# Shaping a minibinder against a DUF7718 protein

The target is a DUF7718 domain-containing protein from Chloroflexota, and the sequence used here may be just one domain of it. Its binding site combines an exposed beta strand, rich in arginine at one end, with a neighboring helical surface bearing hydrophobic side chains.

Target sequence: MKERGRILRFVVQLEVYLEDIWTPVTRYDNAHRFVHRDDIRPDGTQIKTPPMAFASNEDAFNFALRDLRVNYSFYIERYRQWKRI

Starting minibinder, 94 residues: MKEEEEKELEEFIKKLKKLFKEKNYKITEVEFEFSPDPKDPTLKFVLSFEAPEKLRFGYEVGWPIRDYDKNPVEKIKERVNSLLKIFFGVEKLK

All structures and binding effects here are computed, and none has been tested at the bench.

The binder's third strand pairs with the target's exposed strand, while its second helix lies alongside. Each variant is made from the best design so far, called the parent sequence, and its substitutions are carried forward only if it improves on that parent.

## 1. Binder positions 61 and 62

Methionine goes in place of both Val61 and Gly62 on the pairing strand. Val61 rests against target Ile7 and Phe10, and Gly62 forms backbone hydrogen bonds with target Leu8 and Arg9. With both introduced, the predicted verdict for binding is little change.

Met61 touches target Ile7 and Phe61, while Met62 keeps the backbone bonds and leans on Arg9. Both sites appear to have room for a flexible, nonpolar side chain.

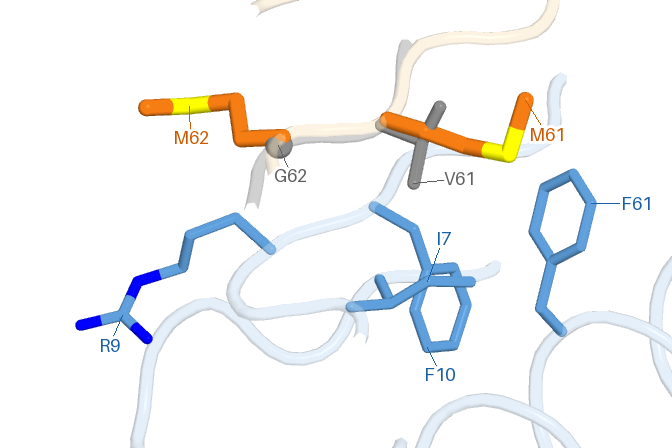
Methionines replace Val61 and Gly62 near target Ile7, Arg9, Phe10 and Phe61, with old side chains gray, new ones orange and target residues blue. Each close-up shows one of several predicted models, with close polar atoms joined by dashes; the text counts only contacts that most of the models share.

## 2. Binder positions 50 and 59

This variant has aspartate in place of Glu50, which touches target Trp22 from the second strand, and phenylalanine in place of Tyr59, which touches target Val12 and Phe61. Modelled binding comes out level with the parent sequence.

Asp50 still meets Trp22, and Phe59 contacts target Val12 and Leu65, suggesting that the tyrosine hydroxyl is dispensable. Binder Arg56 loses its salt bridge to target Glu15 without evident cost.

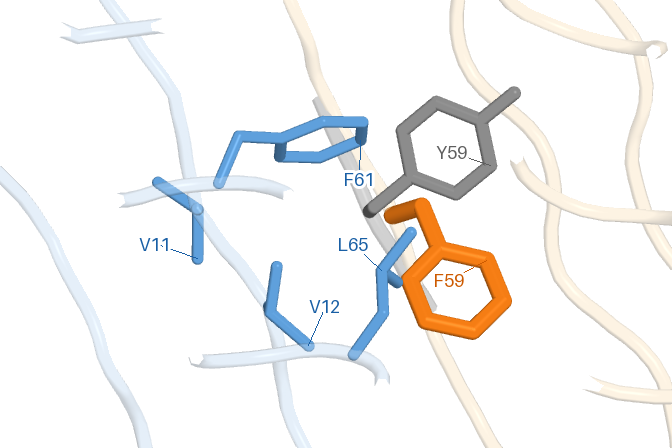
Phenylalanine replaces Tyr59 near target Val12, Phe61 and Leu65.

## 3. Binder positions 61 and 75

Arginine goes in place of both Val61, beside target Ile7 and Phe10, and Lys75, a second-helix residue touching target Gly5. Together they sharply decrease predicted affinity.

Neither arginine holds a lasting target contact. A long, charged side chain probably fits poorly in the hydrophobic spot that valine fills.

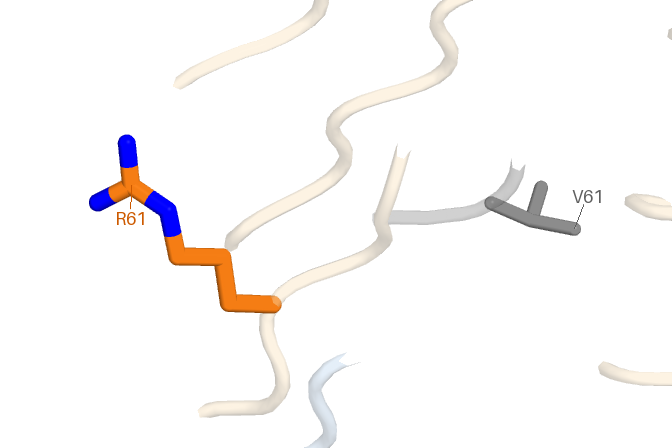
Arginine replaces Val61, with the old binder overlaid on the new pose.

## 4. Binder positions 75 and 79

Arginine in place of Lys75 now comes with histidine in place of Arg79. From the same helix, Arg79 bonds to the target's Gly5 backbone, touches its Ile7 and forms a salt bridge with its Glu58. Set against the parent sequence, computed binding is much the same.

Arg75 bonds to the backbone of target Arg4, while His79 only grazes target Ile7 and Phe61. Arg79 seems replaceable, and the tolerance of Arg75 points to Arg61 as the likelier problem in variant 3.

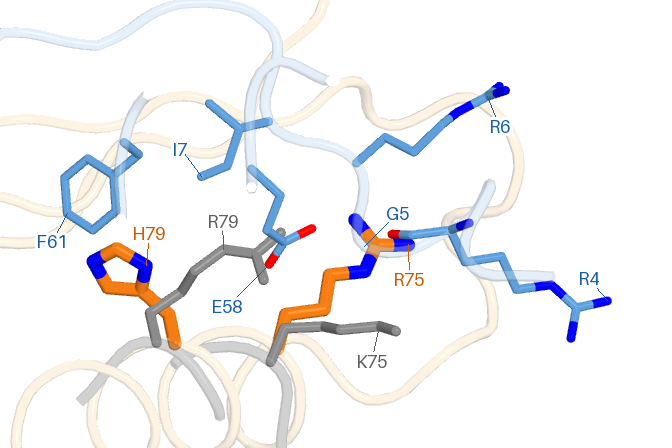
Arginine replaces Lys75 and histidine replaces Arg79 near target Arg4, Gly5, Ile7, Glu58 and Phe61.

## 5. Binder positions 50 and 63

Methionine goes in place of Glu50, next to target Trp22, and glutamate in place of Trp63, which brushes target Arg6, Ile7 and Leu8 from the pairing strand. Introducing them is expected to lower binding.

Met50 retains the Trp22 contact, and Glu63 skims Arg6 and Ile7. Losing the large aromatic ring may matter, but the contacts hardly explain the decline.

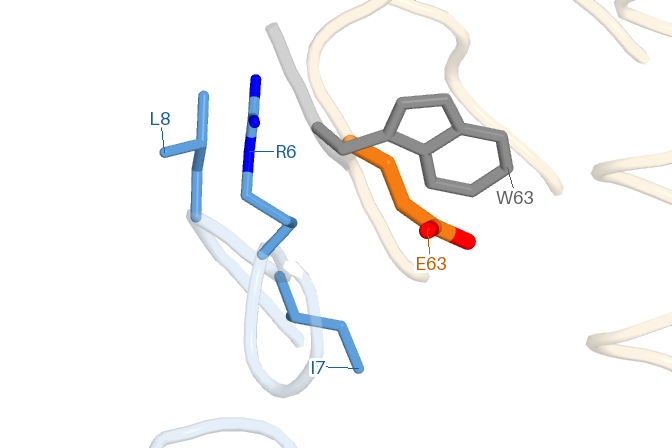
Glutamate replaces Trp63 near target Arg6, Ile7 and Leu8.

## 6. Binder positions 53 and 58

Here isoleucine stands in place of Glu53, a loop residue grazing target Tyr72, and threonine in place of Gly58, whose backbone pairs with target Gln13. The combination is predicted to strongly disfavor complex formation.

Ile53 settles against Tyr72, but Thr58 loses the backbone bond and only brushes target Val11. Threonine branches close to the backbone and may crowd the paired strands, though its effect is not isolated.

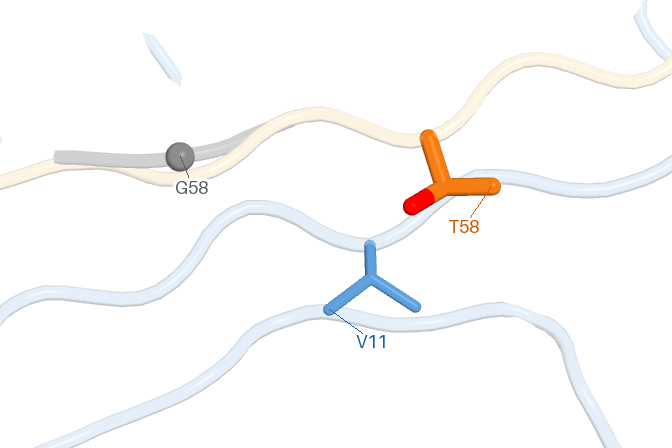
Threonine replaces Gly58 near target Val11, with the old binder overlaid on the new pose.

## 7. Binder positions 56 and 61

Tryptophan in place of Arg56 accompanies arginine in place of Val61, the neighbor of target Ile7 and Phe10. Arg56 holds target Glu15 by a backbone bond and a salt bridge, and lies against target Trp22. If both are introduced, the predicted verdict is severe impairment.

Trp56 makes only glancing contacts, and Arg61 touches target Val11 instead of valine's partners. Either could be responsible, since both give up established interactions.

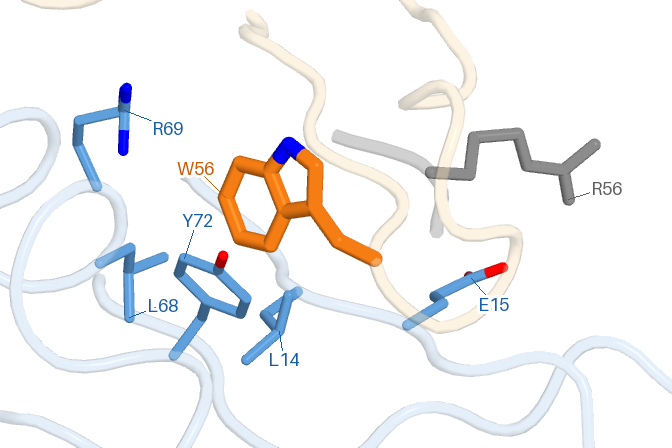
Tryptophan replaces Arg56 near target Leu14, Glu15 and Tyr72, with the old binder overlaid on the new pose.

## 8. Binder positions 57 and 58

Alanine goes in place of Phe57, which nestles against target Leu14 and Leu68, and valine in place of Gly58, opposite target Gln13. Modelled binding shows a large loss relative to the parent sequence.

Val58 keeps its backbone bond, but Ala57 reaches neither leucine, and binder Leu83 leaves target Leu65. Removing the ring plausibly leaves a hydrophobic gap, and branching at position 58 may add strain.

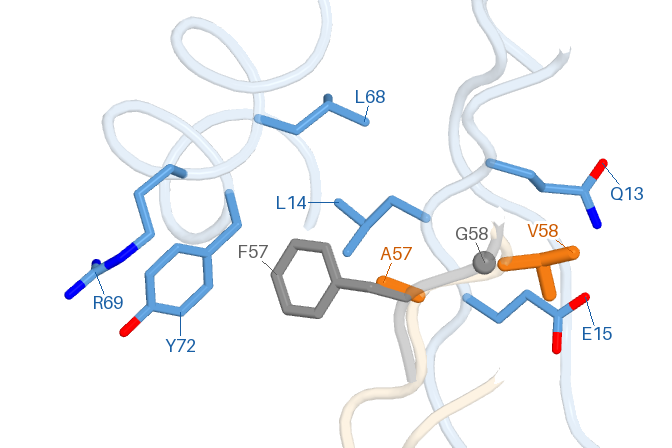
Alanine replaces Phe57 and valine replaces Gly58 near target Gln13, Leu14 and Leu68.

## 9. Binder positions 62 and 82

This variant puts proline in place of Gly62, the backbone partner of target Leu8 and Arg9, and asparagine in place of Ser82, a helix residue just reaching target Asn62. The pair greatly decreases computed affinity.

Asn82 gains a hydrogen bond to target Asn62, but binder Pro62 loses both backbone bonds. Proline has no amide hydrogen to donate and restricts backbone shape, so it probably interrupts the pairing.

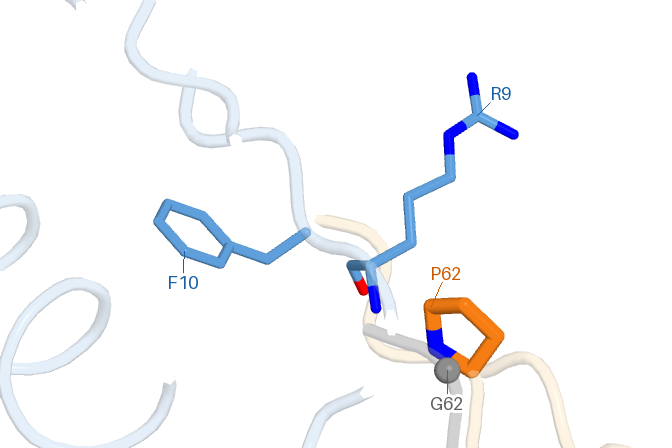
Proline replaces Gly62 near target Arg9 and Phe10.

## 10. Binder positions 40 and 58

Asparagine goes in place of Asp40, a loop residue brushing target Leu8, and aspartate in place of Gly58, paired with target Gln13. Compared with the parent sequence, predicted binding is essentially indistinguishable.

Asn40 makes no stable contact. Asp58 keeps the backbone bond and adds another hydrogen bond to Gln13, but sits near negatively charged target Glu15. Attraction and repulsion may cancel.

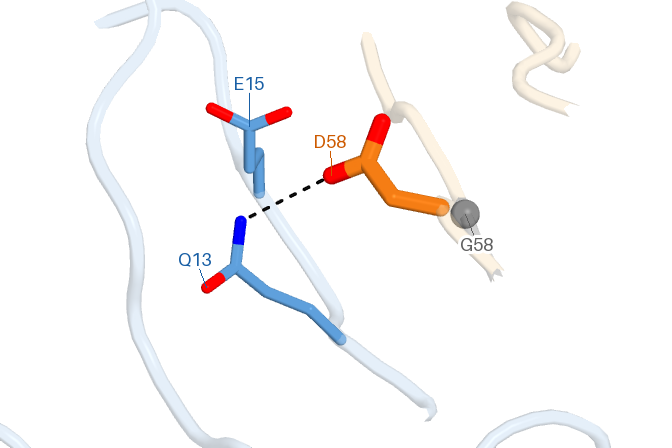
Aspartate replaces Gly58 near target Gln13 and Glu15.

## 11. Binder positions 50 and 57

Aspartate in place of Glu50, beside target Trp22, returns with leucine in place of Phe57, beside target Leu14 and Leu68. Introducing both is expected to lower binding substantially.

Both residues keep their partners, so the contacts alone do not explain this. Binder Arg56 loses its salt bridge, but variant 2 tolerates both that loss and Asp50. Suspicion therefore falls on leucine, which may fill the space less well than an aromatic ring.

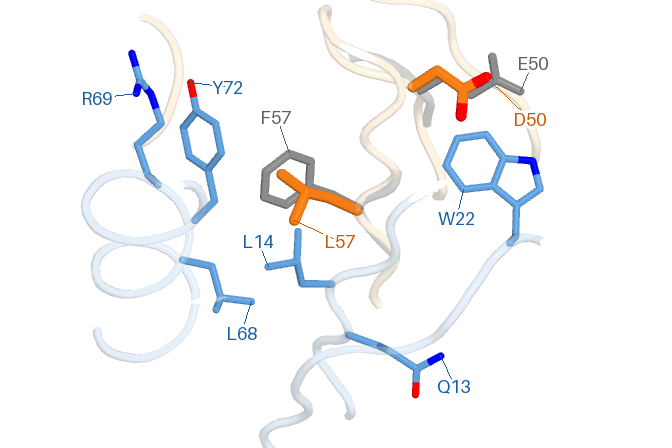
Leucine replaces Phe57 and aspartate replaces Glu50 near target Leu14, Trp22 and Leu68.

## 12. Binder positions 50 and 75

Tyrosine stands in place of Glu50 and asparagine in place of Lys75, which touch target Trp22 and Gly5 respectively. The prediction is that complex formation is largely unaffected.

Tyr50 still rests on Trp22, while Asn75 only skims target Arg4 and Gly5. Neither original charge appears essential.

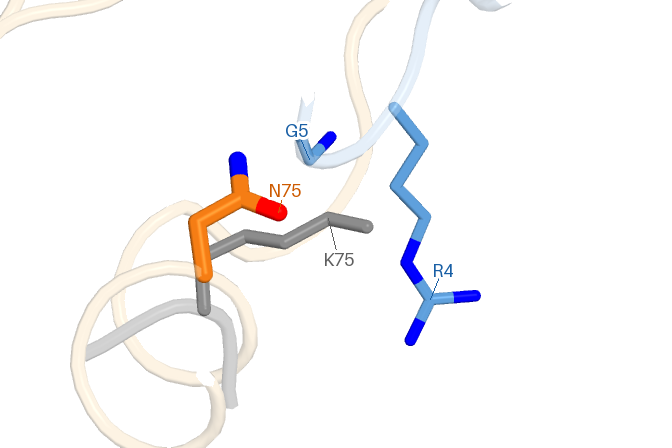
Asparagine replaces Lys75 near target Arg4 and Gly5.

## 13. Binder positions 62 and 82

Glutamate goes in place of Gly62, which pairs with target Leu8 and Arg9, and lysine in place of Ser82, which grazes target Asn62. With these introduced, the predicted verdict for binding is improvement, and this variant becomes the parent sequence.

Glu62 preserves both backbone bonds and adds a salt bridge to target Arg9. Lys82 forms another with target Glu58 and lies against target Asn62, while binder Tyr68 now meets target Arg4. Matching charges probably helps, although neither substitution can be credited alone.

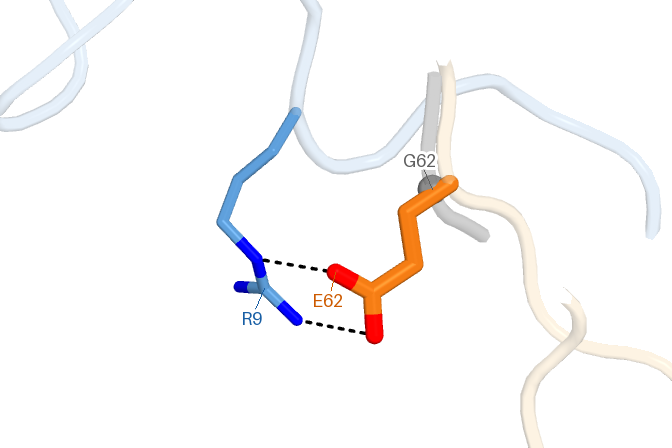
Glutamate replaces Gly62 beside target Arg9.

## 14. Binder positions 64 and 79

Aspartate goes in place of Pro64, which touches target Leu8 at the strand's end, and glutamine in place of Arg79, which engages target Gly5, Ile7 and Glu58. Modelled binding shows a gain over the parent sequence, so both are carried forward.

Asp64 still touches Leu8 and adds a backbone bond and a salt bridge to target Arg6. Gln79 rests on target Phe61, and binder Trp63 settles onto target Arg6 and Ile7. Removing proline may let the pairing extend, though glutamine could also contribute.

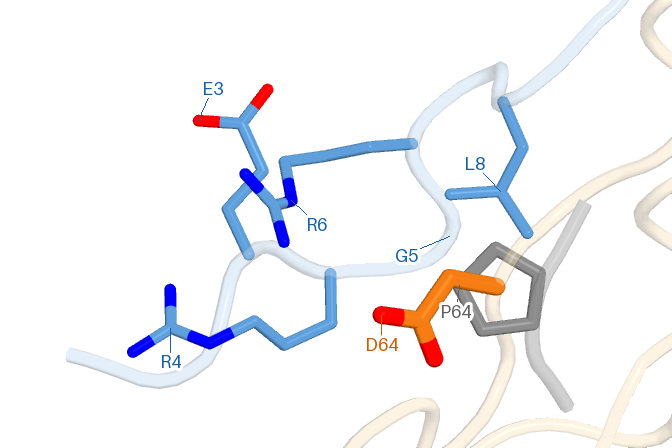
Aspartate replaces Pro64 near target Arg4, Gly5, Arg6 and Leu8.

## 15. Binder positions 58 and 65

This variant has serine in place of Gly58, opposite target Gln13, and valine in place of Ile65, a loop residue with no lasting target contact. The substitutions scarcely alter predicted affinity.

Ser58 keeps the backbone bond and Val65 stays uninvolved, although binder Asp64 loses its salt bridge. With serine and aspartate both tolerated, position 58 seems to accept side chains that do not branch at the beta carbon.

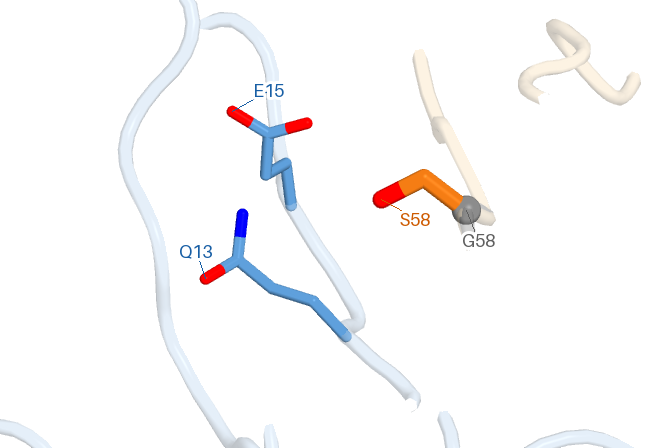
Serine replaces Gly58 near target Gln13 and Glu15.

## 16. Binder positions 61 and 63

Glutamate goes in place of both Val61, now touching target Ile7, Phe10 and Phe61, and Trp63, touching target Gly5, Arg6 and Ile7. Set against the parent sequence, computed binding is far inferior.

Glu61 retains only target Phe61, Glu63 loses Gly5, and binder Asp64 loses its salt bridge. Despite the target arginines nearby, these positions appear to need nonpolar bulk, though their separate effects are unresolved.

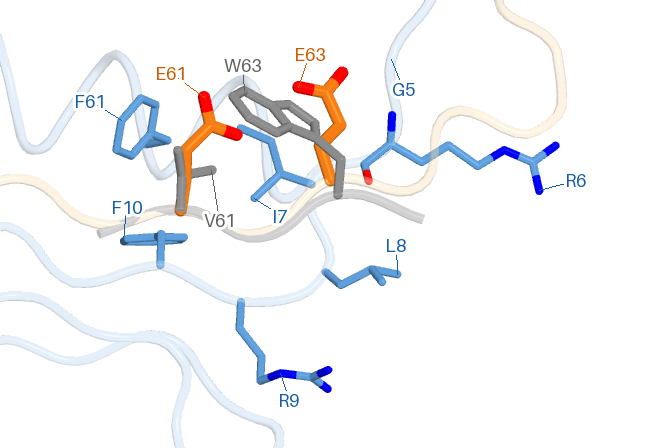
Glutamates replace Val61 and Trp63 near target Arg6, Ile7, Phe10 and Phe61.

## 17. Binder positions 65 and 75

Valine in place of the noncontacting Ile65 joins leucine in place of Lys75, which now both touches target Gly5 and bonds to its backbone. Introducing them is expected to leave binding intact.

Val65 again has no stable partner, and Leu75 touches Gly5 without the hydrogen bond, suggesting that the bond contributes little.

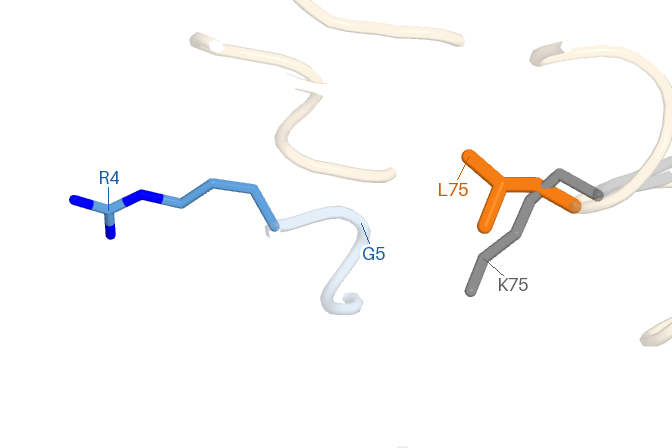
Leucine replaces Lys75 near target Arg4 and Gly5.

## 18. Binder positions 54 and 66

In the binder's loops, glycine goes in place of Lys54, which lies against target Tyr17 and pairs with its backbone, and lysine in place of Arg66, close to the like-charged target Arg6. Complex formation is predicted to be about as favorable as before.

Gly54 keeps just the backbone bond, and Lys66 brushes target Arg4. The side chain at position 54 seems dispensable.

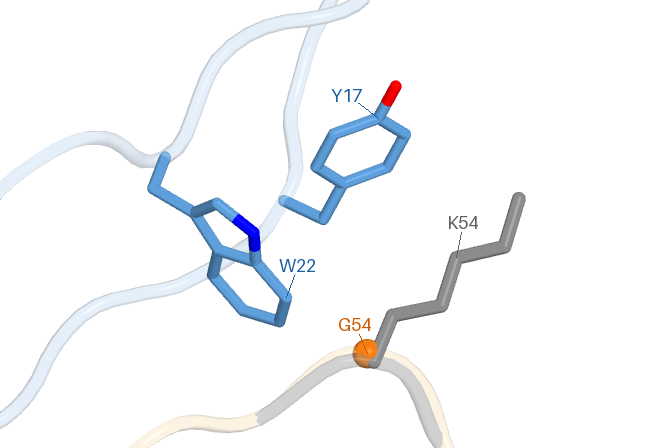
Glycine replaces Lys54 near target Tyr17 and Trp22.

## 19. Binder positions 30 and 75

Serine goes in place of Val30, a first-strand residue without a stable target contact, and leucine in place of Lys75, bonded to target Gly5. The computed verdict for binding is no appreciable change.

Ser30 stays out of the interface and Leu75 again rests on Gly5, consistent with a permissive position 75.

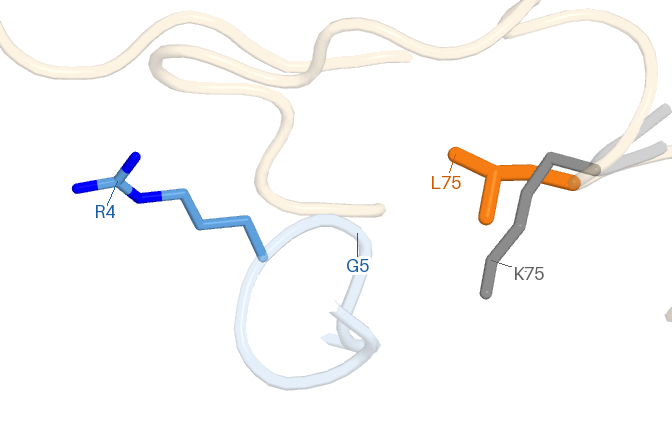
Leucine stands in place of Lys75 beside target Arg4 and Gly5.

## What this target wants from a binder

The best design is variant 14, predicted to bind better than the start. It carries glutamate in place of Gly62, aspartate in place of Pro64, glutamine in place of Arg79 and lysine in place of Ser82.

Final sequence: MKEEEEKELEEFIKKLKKLFKEKNYKITEVEFEFSPDPKDPTLKFVLSFEAPEKLRFGYEVEWDIRDYDKNPVEKIKEQVNKLLKIFFGVEKLK

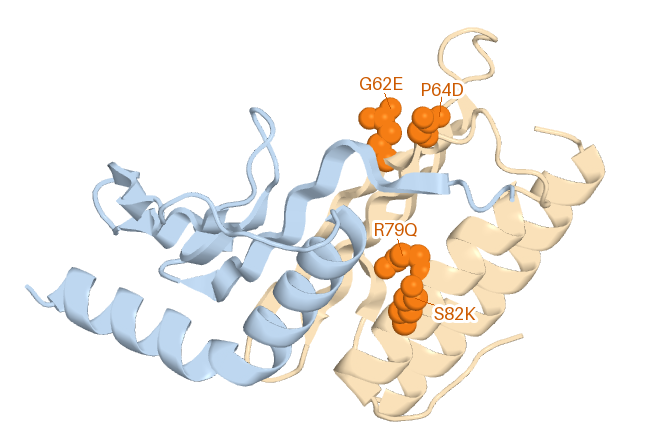
The final complex shows the target in pale blue and the binder in pale orange, with side chains that differ from the start as orange spheres.

The predictions favor an uninterrupted partner strand, with binder positions 54, 56, 58, 60, 62 and 64 bonding to the target backbone from Tyr17 to Arg6. Between those positions, they favor hydrophobic side chains: phenylalanine at 57, an aromatic ring at 59, valine or methionine at 61 and probably tryptophan at 63. Binder Leu55, Leu83, Ile86 and Phe87 cover the target's helical surface, though no variant tests them.

Charge is favored where it meets an opposite charge: acidic residues at binder positions 62 and 64 face target Arg9 and Arg6, and lysine at 82 comes within reach of target Glu58. These gains come from paired substitutions, so individual contributions remain uncertain. Binder positions 50, 54, 65 and 75 look comparatively forgiving.

The predictions argue against putting charge at binder position 61 or glutamate at 63, shrinking Phe57, placing beta-branched residues at 58, or breaking the backbone pairing with proline at 62.